A surface built from beta strands gives a binder an awkward chemical problem: nonpolar side chains lie among charged and polar groups, and covering one kind usually means stripping water from the other. Here the target is a head-tail adaptor protein from Nitrobacteraceae, and the binder is a nanobody.

Target: MIDPGRLNTRLTLETPVESGDGQGGVVRSFAPQNVVWAQLAPRAAREGVTADADGAVLRITITLRGGVALTRAHRLVDGARIYRIIAWRERDHGALIEIDAELHQSPSS

Starting nanobody: EVQLVESGGGLVQPGGSLTLSCAASGFISSILAMAWYRQAPGKKRELVAGVDNLGDTAYMDSVKGRFTISRDNAKNSVYLQMNSLRAEDTAVYYCAALVRRSPELAREYWGQGTLVTVSS

Structure prediction before any mutation:
Amino acid sequence: MIDPGRLNTRLTLETPVESGDGQGGVVRSFAPQNVVWAQLAPRAAREGVTADADGAVLRITITLRGGVALTRAHRLVDGARIYRIIAWRERDHGALIEIDAELHQSPSS
Amino acid sequence: EVQLVESGGGLVQPGGSLTLSCAASGFISSILAMAWYRQAPGKKRELVAGVDNLGDTAYMDSVKGRFTISRDNAKNSVYLQMNSLRAEDTAVYYCAALVRRSPELAREYWGQGTLVTVSS
């Protein structure tokens, strides 16, 4: 059971969108959809299925209140920190969503 | 196709009030969020206020306490009550709607804008 007082981190849920580029094409980007309050908890390190040549990708568990529809195309952001959604599950009969995420600090996203 | 129509702009004195309205029409399956943006000459368009489909709101710092956004989901409409207007609020105000088009994709729709001028 999650401690409700630990949903204290403000994140923005972003959805992919397409916009015109002014030249007849489209640009794919993200637009803010919702502000959410979340608990962020680091996950224990897990070895990859392959030899790890990278090691900069942090795994984190993000817990939100339910009522927000997620897809694998969504992301959560906090300034320059981008949390990519790997998987999620409902908990407490849909009252909570627990998200397996990767933290990426990408300057070009 | 979705169309957004803004209304309520105009000339107002400092300290005055205006209410902006925006109605979405056309094929609307699900509006995820609606927002007001503004753009003053020579500046980037900036988010003024937004409201999502759960009723949660967000405001830029300079308008907190002066502006109130509200949404009528039955009418697919959003309103911006602007009080205590200042010269720096002068801008073209744009309504935007974020509409679900598929499980994995949304689309932003924009109105043509309504001019708000705050001057004595």

All structures and binding effects here are computed, not measured. Numbering runs sequentially along each chain, with no antibody scheme. Each step changes the template, meaning the best nanobody so far.

## Step 1: Asp52 and Ala106

The changes are aspartate 52 to asparagine in CDR2 and alanine 106 to phenylalanine in CDR3. The starting nanobody has no reliable placement on the target, so its contacts are unknown. Taken together, the changes are predicted to disfavor binding. The variant's placement is also uncertain, leaving no structural explanation.

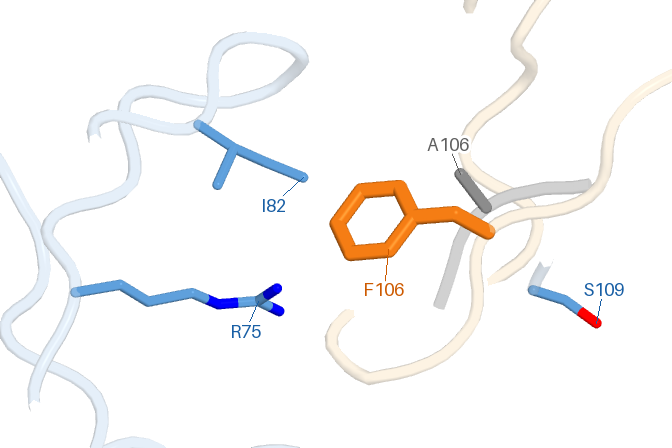
Alanine 106 to phenylalanine near target Arg75, Ile82 and Ser109, with the old side chain gray, the new one orange and target residues blue. The close-ups each come from a single predicted structure, whose polar contacts are dashed; a bond that most other predictions lack is treated as absent in the text.

## Step 2: Ala106

Next is alanine 106 to valine alone, adding a small branched side chain. Predicted affinity decreases, and again no trustworthy contacts emerge.

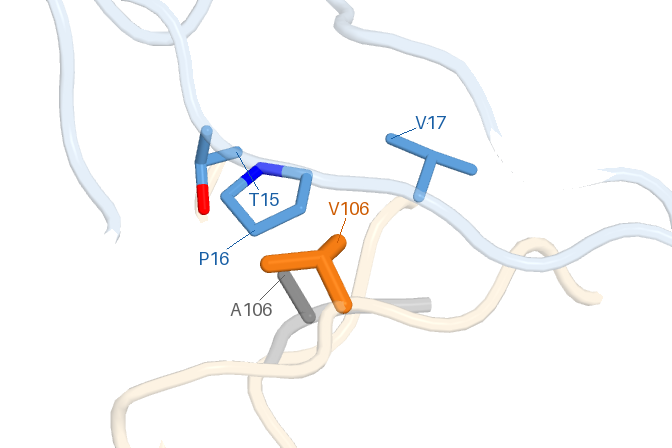
Alanine 106 to valine, with target Thr15, Pro16 and Val17.

## Step 3: Ser30, Leu54 and Arg107

Each CDR gets a change: serine 30 to aspartate, leucine 54 to tyrosine and arginine 107 to tyrosine. The modelled result is a poorer binder than the template. Two added rings and a more negative charge leave the pose unresolved.

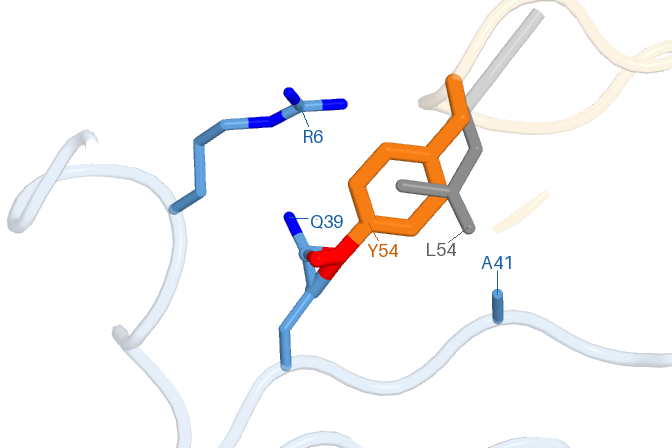
Leucine 54 to tyrosine, with target Arg6, Gln39 and Ala41.

## Step 4: Asp56, Leu105 and Ala106

This step combines aspartate 56 to leucine in CDR2 with leucine 105 to phenylalanine and alanine 106 to methionine in CDR3. In silico, affinity declines. No clear pose appears, suggesting that extra hydrophobic surface alone is insufficient.

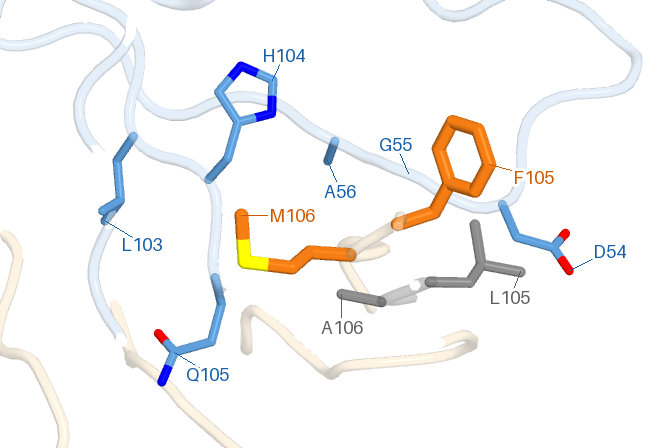
Alanine 106 to methionine and leucine 105 to phenylalanine, with target Asp54, Ala56, Leu103 and His104.

## Step 5: Leu98 and Arg100

With leucine 98 to phenylalanine and arginine 100 to histidine in CDR3, binding is expected to weaken. The placement is too uncertain to say why, and the starting nanobody remains the template.

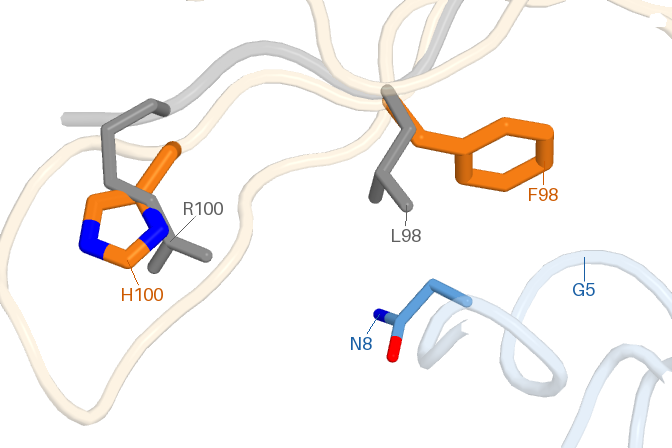
Leucine 98 to phenylalanine and arginine 100 to histidine, with target Gly5 and Asn8.

## Step 6: Ala58

Taken on its own, alanine 58 to tryptophan in CDR2 is predicted to favor binding. A credible pose now appears, with Trp58 against target Pro32 and Val35. The broad indole probably covers these nonpolar side chains as a methyl group cannot. This variant becomes the template.

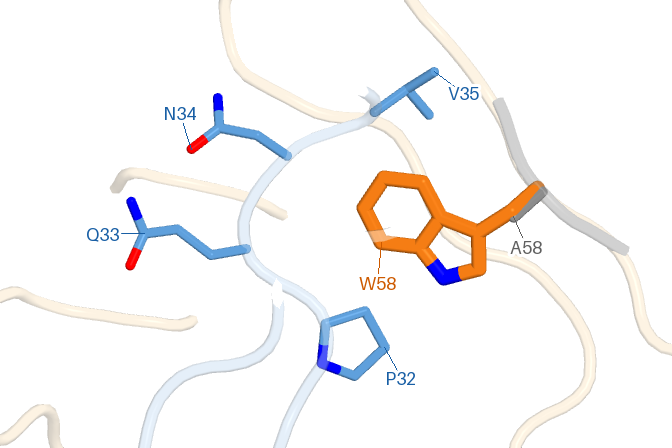
Alanine 58 to tryptophan, with target Pro32, Gln33, Asn34 and Val35.

## Step 7: Asp52

The change is aspartate 52 to valine. Asp52 rests against target Asn34 and hydrogen-bonds to the backbone of target Val35. Predicted affinity drops sharply, and the defined pose is lost. Valine's side chain cannot accept that hydrogen bond, which likely leaves a target backbone group without a partner.

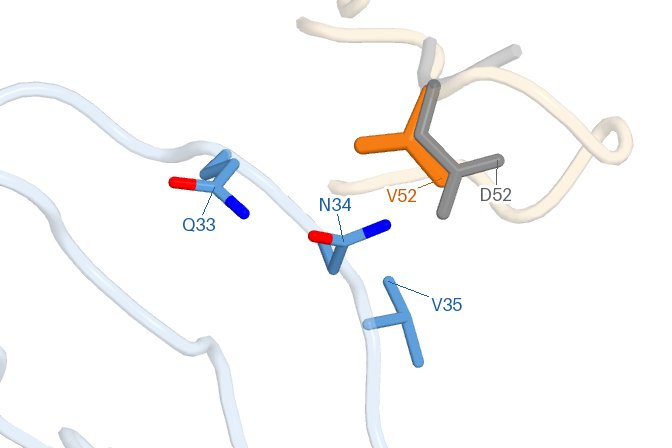
Aspartate 52 to valine, overlaid on the template's pose beside target Gln33, Asn34 and Val35.

## Step 8: Leu98 and Glu108

CDR3 receives leucine 98 to valine and glutamate 108 to glutamine. Leu98 contacts target Thr15 and Gln33, and Glu108 contacts target Val17. The pair makes a better predicted binder, and both changes are kept.

Val98 only grazes target Thr15, Val17, Ala31 and Pro32. Gln108 retains the Val17 contact and adds a backbone-to-backbone hydrogen bond with target Glu18. Binder Ala33 also meets target Gln33, while binder Leu105 leaves target Val17. Less bulk may let the loop settle, and removing a negative charge near Glu18 may ease repulsion, but neither change is tested alone.

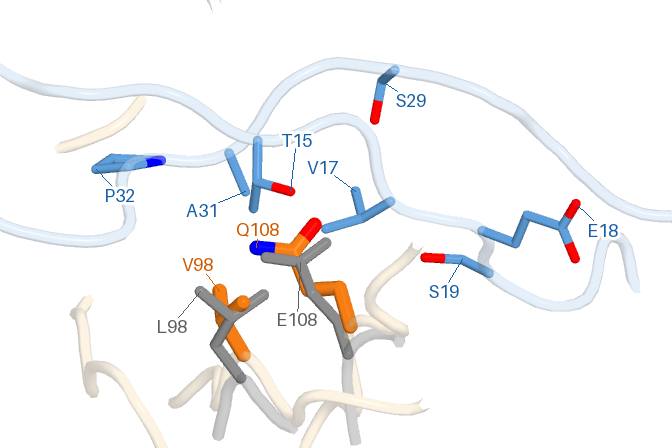
Glutamate 108 to glutamine and leucine 98 to valine, with target Thr15, Val17, Glu18 and Pro32.

## Step 9: Ser30, Gly50 and Ala106

The changes are serine 30 to glycine, glycine 50 to alanine in CDR2 and alanine 106 to valine. Ser30 and Gly50 make no lasting contact, while Ala106 shares a backbone hydrogen bond with target Glu18. In silico, affinity improves, and all three enter the template.

Gly30 stays out of contact, Ala50 meets target Pro32, and Val106 keeps the backbone bond while covering target Thr15 and Val17. Binder Trp58 trades target Pro32 for Arg10 and Leu11, and binder Thr57 hydrogen-bonds to that arginine. Binder Arg100 loses hydrogen bonds to target Thr15 and Gln33.

Small nonpolar additions plausibly fill gaps. The same valine is unfavorable in step 2, so either its value depends on an established pose or its companions supply the gain.

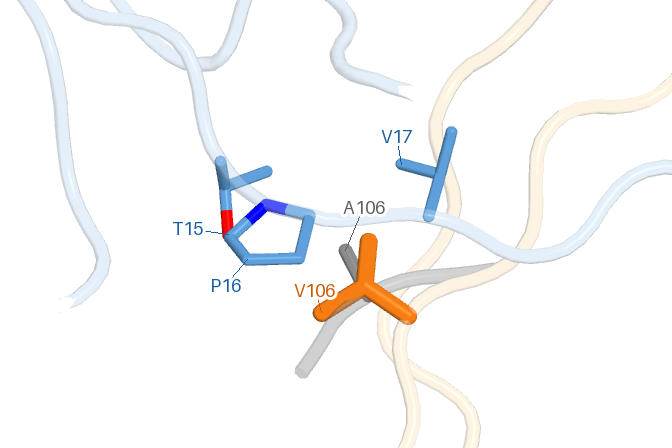
Alanine 106 to valine, with target Thr15, Pro16 and Val17.

## Step 10: Ala50 and Trp58

Now come alanine 50 to aspartate and tryptophan 58 to asparagine. Ala50 touches target Pro32. Trp58 spans target Arg10, Leu11, Thr12, Val35, Asp78 and Gly79, and hydrogen-bonds to Asp78. Binding is expected to weaken greatly, and no reliable pose remains. Pressing a charge against proline and removing the indole could both contribute.

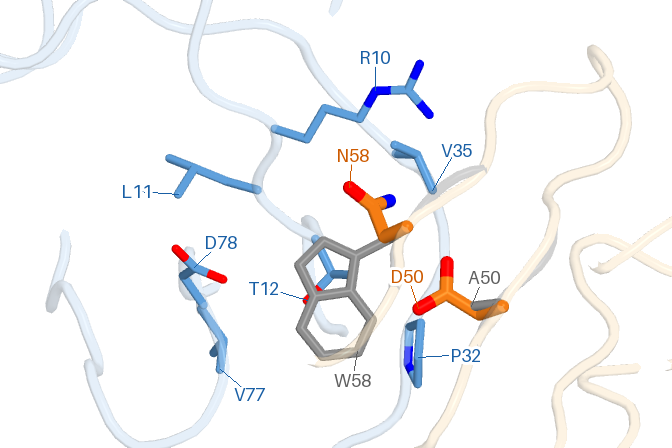
Tryptophan 58 to asparagine and alanine 50 to aspartate, overlaid beside target Arg10, Pro32, Val35 and Asp78.

## Step 11: Leu32 and Asp52

This step pairs leucine 32 to lysine in CDR1 with aspartate 52 to leucine. Leu32 lies against target Gln33, and Asp52 holds the target's Val35 backbone. Together, the changes are predicted to strongly disfavor binding. The pose becomes uncertain, consistent with losing the aspartate's hydrogen bond, though lysine may add its own cost.

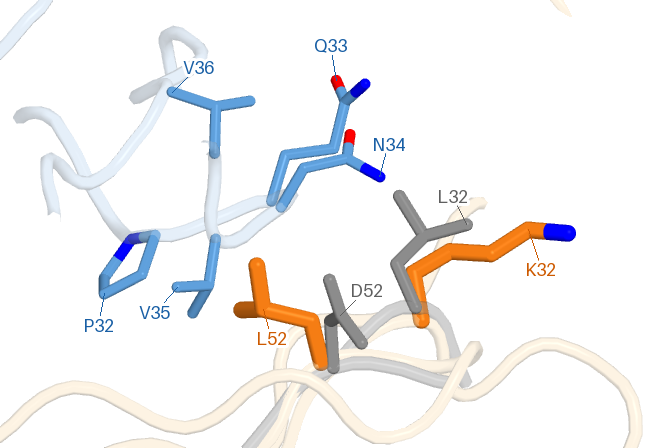
Aspartate 52 to leucine and leucine 32 to lysine, overlaid beside target Pro32 through Val36.

## Step 12: Ala50 and Asp52

Alanine 50 to asparagine and aspartate 52 to asparagine alter the residues facing target Pro32, Asn34 and Val35. Computed affinity falls steeply, with no dependable pose. Asparagine may be a weaker hydrogen-bond acceptor at 52, too large and polar at 50, or both.

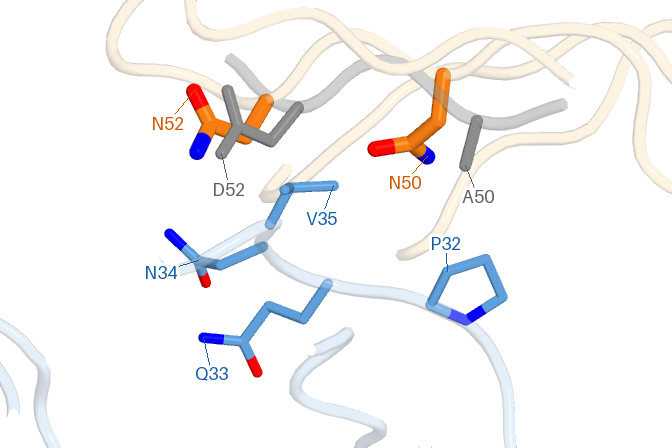
Aspartate 52 to asparagine and alanine 50 to asparagine, with target Pro32 through Val35.

## Step 13: Ala33 and Trp58

The changes are alanine 33 to glutamine in CDR1 and tryptophan 58 to lysine. Ala33 just brushes target Pro32 and Gln33, while Trp58 covers the patch around target Thr12 and Val35. The modelled variant is a far poorer binder and cannot be placed reliably. Flexible lysine probably substitutes badly for a flat ring, and glutamine may crowd the interface.

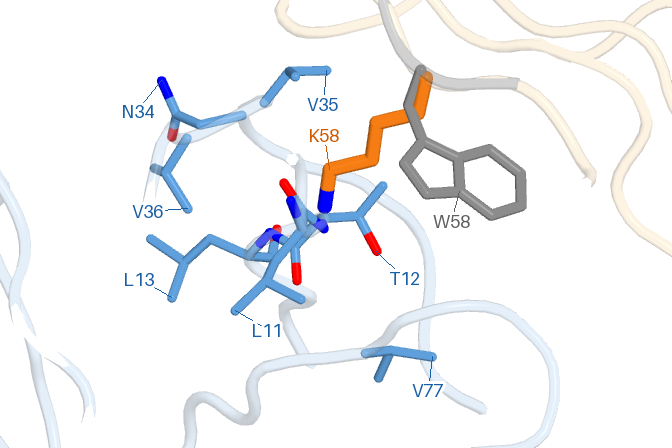
Tryptophan 58 to lysine, overlaid beside target Leu11, Thr12, Val35 and Val77.

## Step 14: Val98 and Arg107

Next are valine 98 to threonine and arginine 107 to tyrosine. Val98 lightly touches target Thr15, Val17, Ala31 and Pro32, and Arg107 skims target Val17 and Glu18. In silico, affinity declines sharply and the pose is lost. Such light contacts do not readily explain this, though a hydroxyl in nonpolar surroundings or the loss of positive charge near Glu18 might matter.

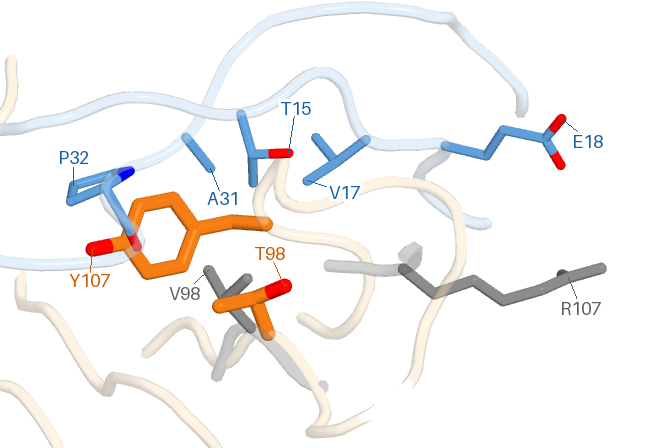
Arginine 107 to tyrosine and valine 98 to threonine, overlaid beside target Thr15, Val17, Glu18 and Pro32.

## Step 15: Ile28 and Leu54

Isoleucine 28 to threonine in CDR1 and leucine 54 to glycine in CDR2 replace residues with no persistent target contact. Binding is expected to strengthen, and both changes join the template. Neither new residue makes steady contact either, so the contacts leave this gain unexplained.

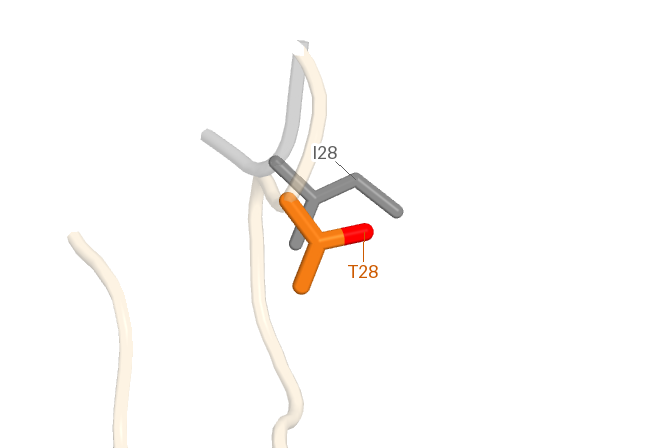
Isoleucine 28 to threonine, with no target residue close enough to draw.

## Step 16: Asp52 and Leu105

This step makes aspartate 52 to serine and leucine 105 to alanine. Asp52 engages target Asn34 and Val35, and Leu105 now leans on target Glu18. Taken together, the changes are predicted to disfavor binding heavily, leaving no clear pose. Serine may be too short for the aspartate's hydrogen bond, and alanine likely gives up leucine's packing.

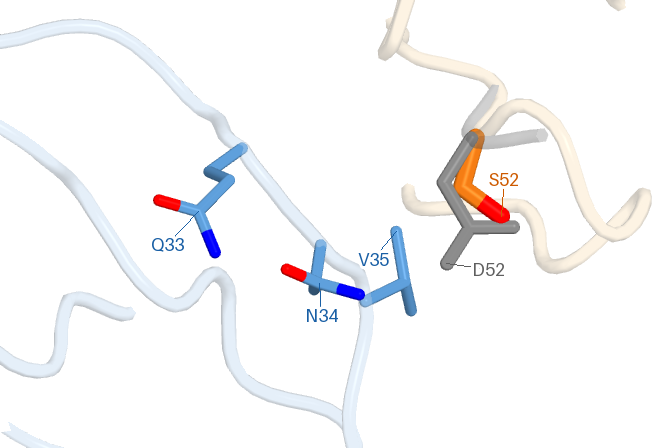
Aspartate 52 to serine, overlaid beside target Gln33, Asn34 and Val35.

## Step 17: Asp56 and Trp58

The changes are aspartate 56 to leucine and tryptophan 58 to aspartate. Both old residues touch target Val35, with Trp58 also covering its wider patch. Predicted affinity decreases, although a pose survives.

Leu56 still touches target Val35, Asp58 makes only a hydrogen bond to target Thr12, and binder Val106 loses target Thr15. Lost indole packing is the likeliest cost. The larger drops in steps 10 and 13 may therefore owe something to the changes at 50 and 33.

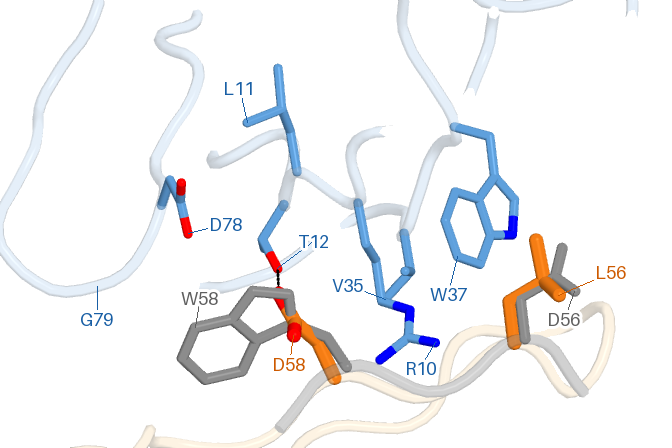
Tryptophan 58 to aspartate and aspartate 56 to leucine, with target Arg10, Thr12, Val35 and Asp78.

## Step 18: Asp52, Leu105 and Val106

This step combines aspartate 52 to isoleucine, leucine 105 to glycine and valine 106 to alanine. Asp52 bonds to the target's Val35 backbone, while the CDR3 pair covers target Thr15, Val17 and Glu18. The result is a much poorer predicted binder with no settled pose, probably because two parts of the interface lose support at once.

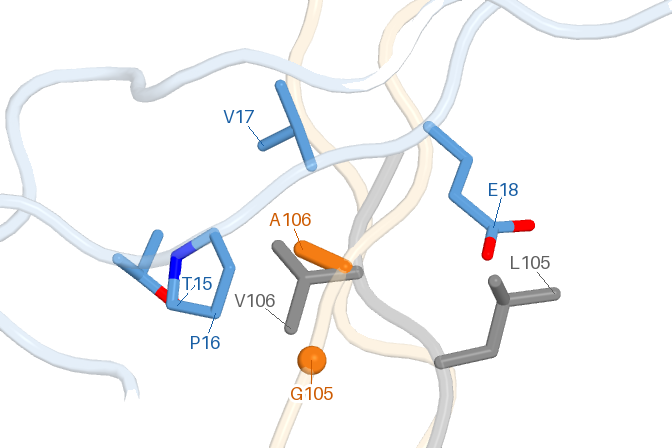
Valine 106 to alanine and leucine 105 to glycine, with target Thr15 through Glu18.

## What this target wants

The best design is the template from step 15, which carries the changes from steps 6, 8, 9 and 15. It is predicted to bind far better than the start, through a confidently modelled interface.

Final nanobody: EVQLVESGGGLVQPGGSLTLSCAASGFTSGILAMAWYRQAPGKKRELVAAVDNGGDTWYMDSVKGRFTISRDNAKNSVYLQMNSLRAEDTAVYYCAAVVRRSPELVRQYWGQGTLVTVSS

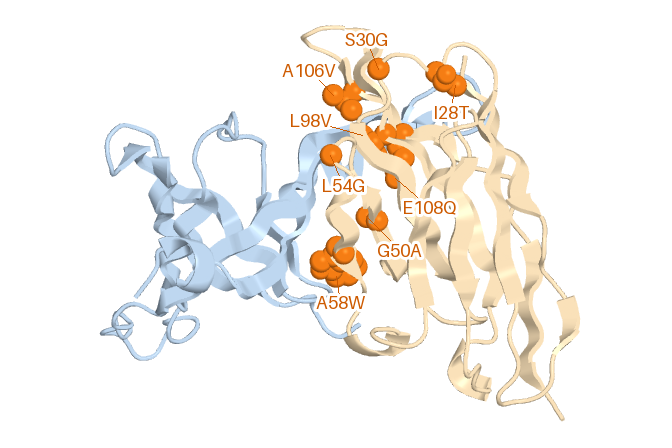
The final complex, with the target pale blue, the binder pale orange and side chains that differ from the start as orange spheres.

In CDR2, the predictions favor tryptophan at 58 to span the patch around target Arg10, Val35 and Asp78, and aspartate at 52 to bond to the target's Val35 backbone. These preferences are the best supported, since each is tested by a single change. Nearby, binder Ala50 and framework Leu47 cover target Pro32, binder Leu32 meets target Gln33, and binder Asp56 touches target Val35. The backbone of binder Thr57 bonds to target Arg10.

In CDR3, they favor backbone pairing supported by modest packing. Binder Val106 and neutral Gln108 both lie against target Val17 and bond to the backbone of target Glu18. Gln108 also bonds to target Ser19, and binder Leu105 rests on Glu18.

The predictions argue against replacing Asp52 or Trp58. More tentatively, because these changes come in groups, they disfavor larger polar residues at binder positions 33 and 50, lysine at 32, shrinking Leu105, and combining threonine at 98 with tyrosine at 107.